# Minibinder design against a sugar phosphate isomerase/epimerase

The target was a sugar phosphate isomerase/epimerase from the TACK group, possibly one domain of it.

Target sequence: MGMKLAISGQQLGGFGKSLREILSVLKSFSVSWVELWTFNLVGGFRGKKCSGEDLRRTKKLLDKYNIGVACVTNGDAFVKEMAEQPDRYIASMKETVRVAKELNAPFVNCYVYYFALGHDADIKPFVKVMRPIVDYAEEMGVTVVLENEAHDASGTPEGMLKILKALNSEYFKTNFDATNYYHANVEPFPYAYEVLKDYIAYVHVKNGCRFIPEVHPDYAKGAPFAPPNNSYSIFYPPLPYGAVNIEGLITRLKDDGYDGFCTLEPHVHTLDKLMEYYKVEVAYLNQKGVM

Starting binder: GGDHLIRFYGEEQGAKAIELVETLGEEVFNLIMSFLPSMHQKLIMIDFLMEVKNQMTPEEIEEFKNKVLNDARFLYDLMQRFEKYFMKHM

Predicted structure:
Amino acid sequence: MGMKLAISGQQLGGFGKSLREILSVLKSFSVSWVELWTFNLVGGFRGKKCSGEDLRRTKKLLDKYNIGVACVTNGDAFVKEMAEQPDRYIASMKETVRVAKELNAPFVNCYVYYFALGHDADIKPFVKVMRPIVDYAEEMGVTVVLENEAHDASGTPEGMLKILKALNSEYFKTNFDATNYYHANVEPFPYAYEVLKDYIAYVHVKNGCRFIPEVHPDYAKGAPFAPPNNSYSIFYPPLPYGAVNIEGLITRLKDDGYDGFCTLEPHVHTLDKLMEYYKVEVAYLNQKGVM
Amino acid sequence: GGDHLIRFYGEEQGAKAIELVETLGEEVFNLIMSFLPSMHQKLIMIDFLMEVKNQMTPEEIEEFKNKVLNDARFLYDLMQRFEKYFMKHM
């Protein structure tokens, strides 16, 4: 079994699509794996418990479409009040782990963000809240993955590695997002990959380039390929057309024996453009043997 | 509806997002948000856009919407203004 292709429900959810509609879209592209944010499930459970009825209905839809859950994502680190109330955050993350177990999802994805803003931030507050979460995840047989983000302590591979080593658990690994390292002005591949390769358990795949108005005058119609620049703003073209060496990364993941998920998360402004991205990016990854 | 905006952005920021969509239009709002990779940036952008919107007349709002959709330099400059705002408020 090689690498598996998944699609995140985040973008479709942002366009107001229900779980049923999300799964129907995945089926139309022959994608068998979904990443669900806590708000993607029936009823949603952002900051609350997932009811037994909502969980039952979620399972029923997944079974109907024959789609597995690669990962459940908890975004509460992006909510300042949650980071300021560690007991609430811990409870929310444990609920996310419980739901992942119930859905047979091997991963829960999370973020540092408000716990340690800035590349040089003190990571102790984050490590403190993650300890009981990771202990619970181990009990449940679920691996917690930490996604890198440009603006927090995970924004460099060295910062991510420091966090991973502080938690020091087989149930705490990284979700490698190459374009988020690019956003932080770090070379994602080969540099960030080489630092982190022994800790990668999950991969988000998108491409990026610096926004250049003179090169992209028709930006409202999509995200065409653009050369890199030093702008803080980032534009997200389809996988073949960005500045990040995605082809090198995918080839190297395969050669290094990675057989986990590669999950698409296109950042586009219309539903029609999102469907165009899925068509291009699914085909691209399928040609690389990611299915 | 606006229920999906509440679900996606939360109660407080979702209510602001509903107001922004009503004022700026869904296409303009979604285009701006599509340049932001994280939920944190999206939540701060909502506050930024509320401030920008509240300083404009109805005629200025219609011009803003048209420029966001059709003027790449304007959008680039808007995003640069946001970066300064974001660094102050992150």

All structures and changes in binding were computed predictions, not measurements.

## 1. Position 75

Mutating the binder from L to M at position 75 improved the modelled interface. In helix 6, L75 had rested against target Y219; M75 also reached target F211, suggesting that flexible methionine suited this aromatic pair. Elsewhere, binder K67 and N70 gained backbone hydrogen bonds to target Y219, while binder E83 released target Y232 and S233. This became the working design.

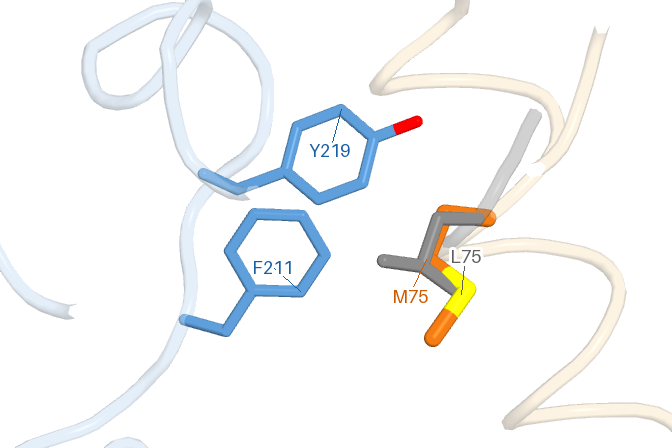
L (gray) to M (orange) at position 75, with target F211 and Y219 in blue. Dashes in these pictures mark polar contacts in a single prediction; the text follows the consensus of the predictions, so the two can differ.

## 2. Position 30

With N to Q at position 30, the modelled interface deteriorated. The longer amide in helix 3 kept target H269 and added target F15, but binder N70 lost its backbone hydrogen bond to target Y219. That loss may have outweighed the extra packing. N30 stayed.

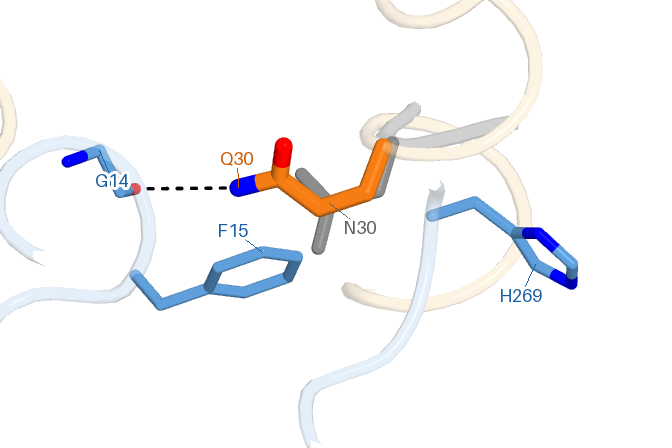
N to Q at position 30, beside target F15 and H269.

## 3. Position 35

F to I at position 35 made the modelled interface deteriorate sharply. The helix 3 phenylalanine had lain against target F211, Y219 and F235; with isoleucine, the binder could not be placed reliably. A smaller, branched side chain probably could not span this aromatic cluster, and F35 was retained.

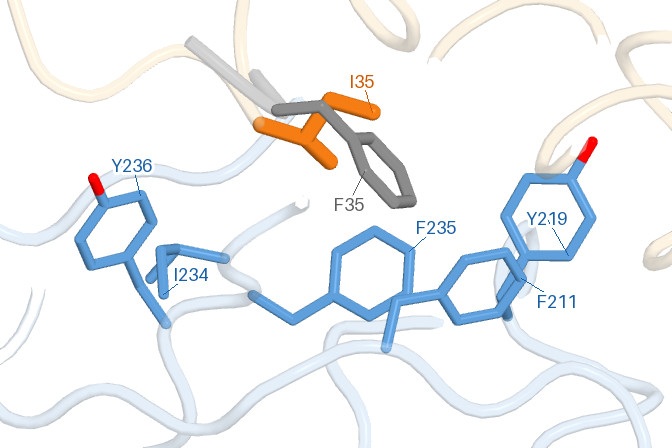
F to I at position 35, with target F211, Y219 and F235.

## 4. Positions 7, 67 and 70

This candidate combined R to F at position 7, K to F at position 67 and N to Y at position 70, and its modelled interface deteriorated severely. Binder R7, in helix 1, had hydrogen-bonded to target F39 and R46, and the backbones of binder K67 and N70, in helix 5, to target Y219. No dependable pose remained to show which aromatic replacement mattered. None was kept.

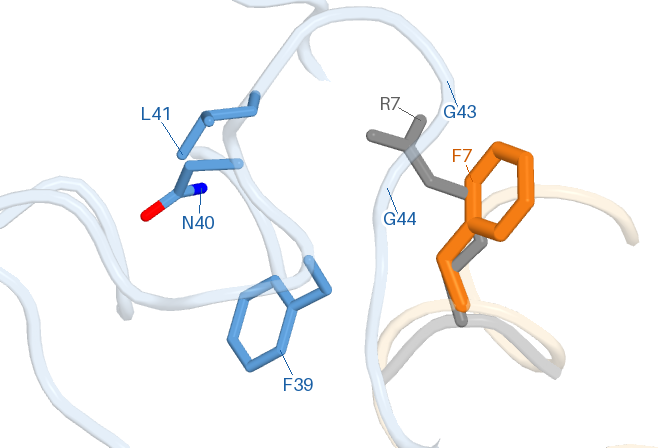
R to F at position 7, near target F39, L41 and G43.

## 5. Positions 8, 83 and 90

After F to Y at position 8, E to L at position 83 and M to S at position 90, the modelled interface deteriorated. In an altered pose, binder Y8 hydrogen-bonded to the backbone of target G14 but left target Q10. Binder L83 found target Y232, whereas the small S90 only grazed target L117 and H151, where methionine had packed. Lost packing may have offset the gains, and the candidate was dropped.

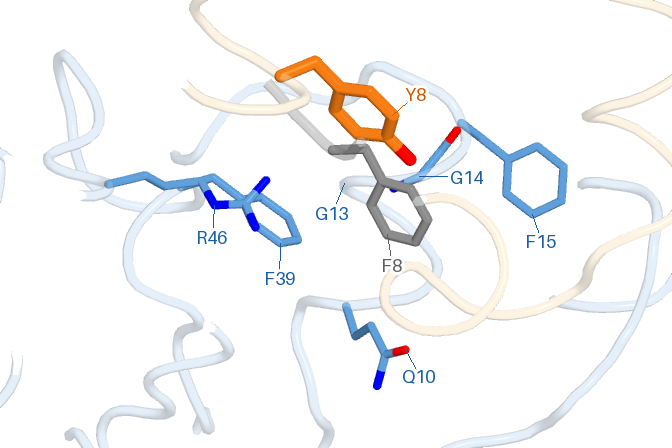
F to Y at position 8, with target Q10, G14, F39 and R46.

## 6. Positions 37, 72 and 86

Together, P to N at position 37, A to Y at position 72 and F to Y at position 86 caused a large deterioration in the modelled interface. The loop proline had touched target H183; in helix 6, the alanine had met target P213 and Y219, and the phenylalanine target H151. Crowding at position 72 was plausible, but there was no reliable pose to check. The working design stood.

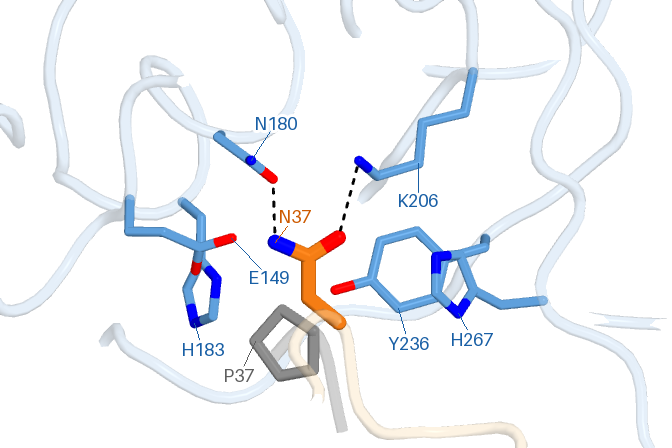
P to N at position 37, near target N180, H183 and Y236.

## 7. Positions 39, 41 and 72

The mutations were M to L at position 39, Q to S at position 41 and A to W at position 72, and the modelled interface deteriorated. The binder shifted, its L39 trading target F78 for Q10, W37 and F39. Binder S41 lacked glutamine's hydrogen bond to target H151, and binder W72 left target P213 and Y219, merely brushing N229. Tryptophan may have been too bulky there. All three were discarded.

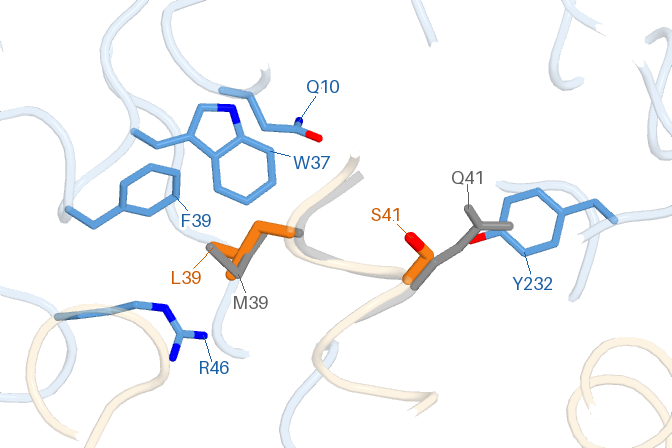
M to L at position 39 and Q to S at position 41, with target Q10, W37, F39 and Y232 and the old binder overlaid on the new pose.

## 8. Position 40

H to A at position 40 improved the modelled interface. The helix 4 histidine had packed against target F78, Y113 and Y114 and hydrogen-bonded to both tyrosines. Alanine retained only the F78 and Y113 packing, so local contacts did not explain the gain. Less crowding may have helped, as may the separation of binder E12 from the like-charged target E81. A40 was carried forward.

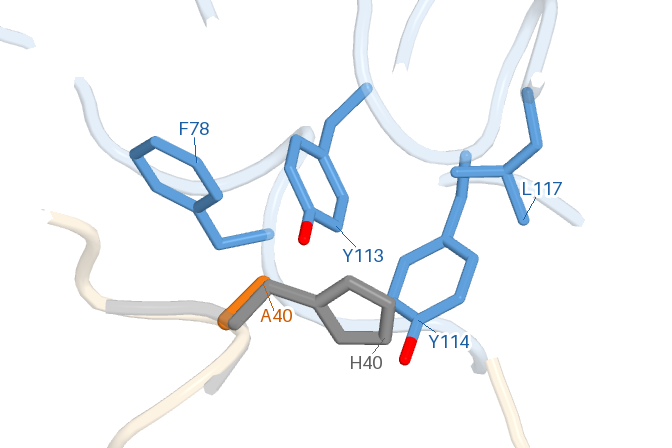
H to A at position 40, beside target F78, Y113 and Y114.

## 9. Positions 38, 40 and 67

When S to R at position 38 joined A to I at position 40 and K to H at position 67, the modelled interface deteriorated greatly. Binder S38 and A40 had both sat against target F78, and the backbone of binder K67 had bonded to target Y219. Larger residues perhaps overfilled the space around target F78, though the pose was too uncertain to tell. The candidate was set aside.

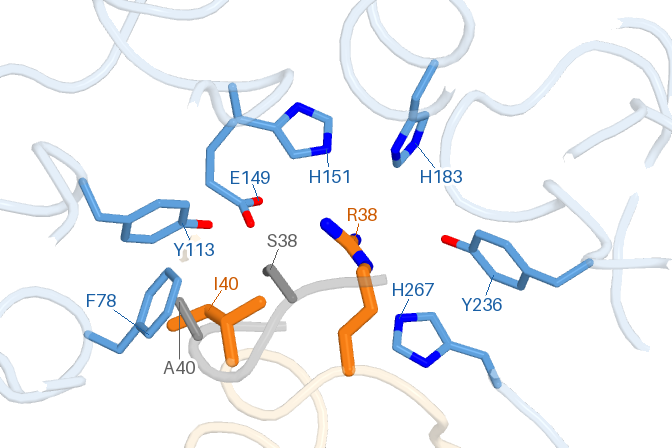
A to I at position 40 and S to R at position 38, with target F78, Y113 and H151.

## 10. Positions 4, 43 and 66

Combining H to Y at position 4, L to F at position 43 and N to E at position 66 improved the modelled interface. In helix 1, Y4 covered target G14 and F15 as well as G16; in helix 4, F43 added target V79 to F78. Binder F8 also gained target G13, and binder M39 gained target W37. Position 66 made no lasting contact either way, so broader aromatic packing was the likelier cause. All three entered the working design.

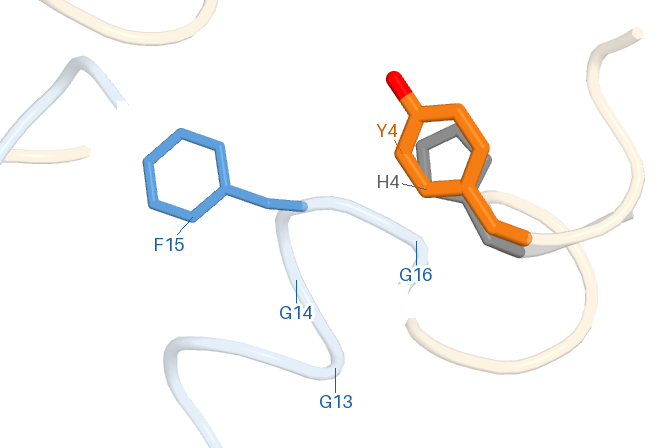
H to Y at position 4, alongside target G14, F15 and G16.

## 11. Positions 8, 41 and 90

With F to M at position 8, Q to E at position 41 and M to R at position 90, the modelled interface deteriorated. Binder E41 gained hydrogen bonds to target H151 and Y232. However, binder M8 lost target Q10 and G13, positions 7 and 8 lost their backbone bonds to target R46, and the charged R90 only skimmed methionine's former site. The new bonds apparently could not compensate, and nothing was adopted.

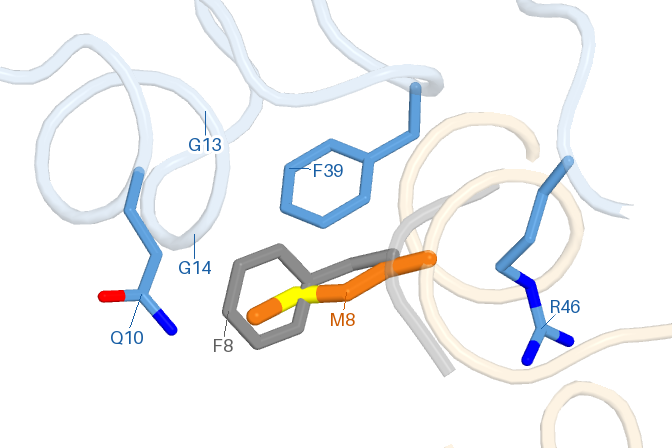
F to M at position 8, with target Q10, G13, G14, F39 and R46.

## 12. Positions 4, 39 and 72

Y to F at position 4, M to P at position 39 and A to P at position 72 led the modelled interface to deteriorate steeply. Binder F4 held only target G14, and nearby binder R7 lost its hydrogen bonds to target F39 and R46. Binder P39 kept target W37 and F78, but binder P72 left target Y219 and scarcely reached P213. The prolines may also have strained helices 4 and 6. The working design was unchanged.

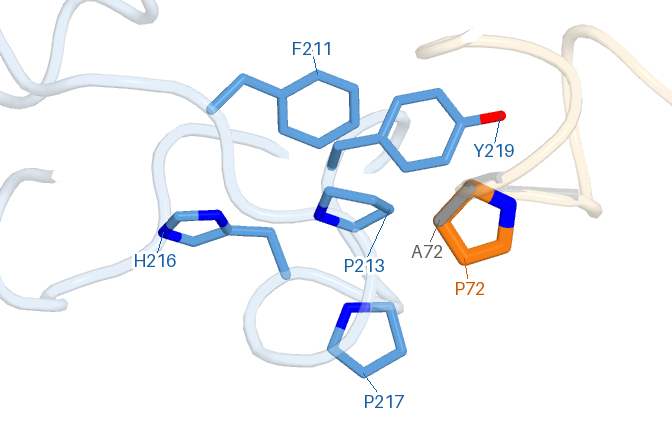
A to P at position 72, near target P213 and Y219.

## 13. Positions 37, 39 and 82

For P to M at position 37, M to F at position 39 and F to Y at position 82, the modelled interface improved. Binder M37 reached target N180 as well as H183, and binder F39 added target Q10 and F39 while keeping W37 and F78. Position 82 had no consistent partner before or after. Fuller packing probably helped, although no mutation was tested alone. All were kept.

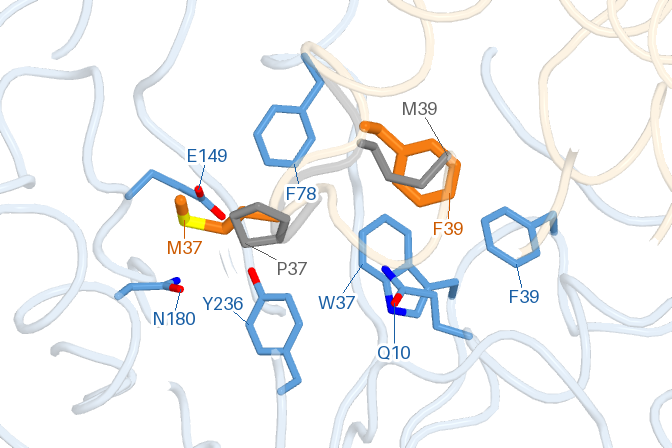
P to M at position 37 and M to F at position 39, with target Q10, W37, F39, F78 and N180.

## 14. Position 9

Following Y to R at position 9, the modelled interface deteriorated drastically, leaving no trustworthy pose. This helix 1 tyrosine had only brushed target R46, so its contacts did not explain the loss; it may have supported the binder's own fold. Y9 stayed.

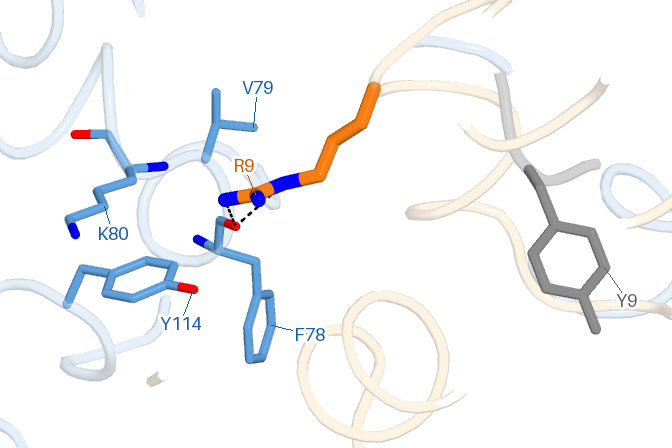
Y to R at position 9, with target F78, V79, K80 and Y114 and the old binder overlaid on the new pose.

## Resulting design and guidance

Candidate 13 was the best overall, with a confidently modelled interface much improved over the start. It carried the new residues Y4, M37, F39, A40, F43, E66, M75 and Y82.

Final binder: GGDYLIRFYGEEQGAKAIELVETLGEEVFNLIMSFLMSFAQKFIMIDFLMEVKNQMTPEEIEEFKEKVLNDARFMYDLMQRYEKYFMKHM

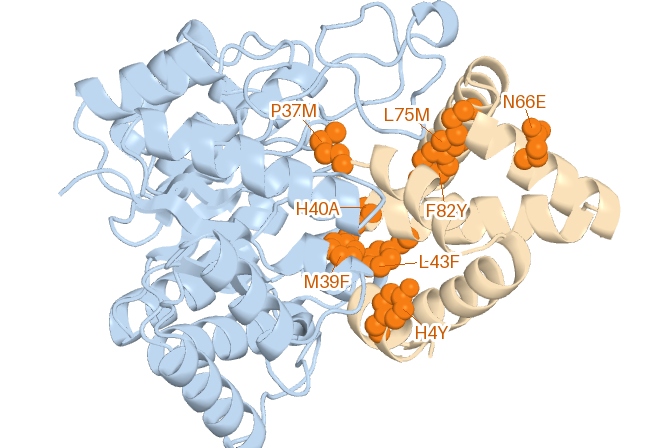
The final complex, with the target pale blue, the binder pale orange and mutated side chains as orange spheres.

The predictions favored broad, close hydrophobic packing. Single mutations supported an aromatic F35 and a flexible M75 against target F211 and Y219, and a small A40 beside target F78 and Y113. Grouped mutations suggested aromatic Y4 and F8 around target G14, aromatic binder F39 and F43 around target F78, and methionines at position 37 against target N180 and H183 and at position 90 against target L117 and H151. The best model also retained backbone hydrogen bonds to target Y219 and a salt bridge from binder R73 to target E214.

The predictions disfavored Q30, I35 and R9 in the binder. Less certainly, they argued against enlarging positions 38, 40 or 72, replacing R7, or putting proline into helices. Extra hydrogen bonds did not improve predicted binding in candidates that also gave up packing.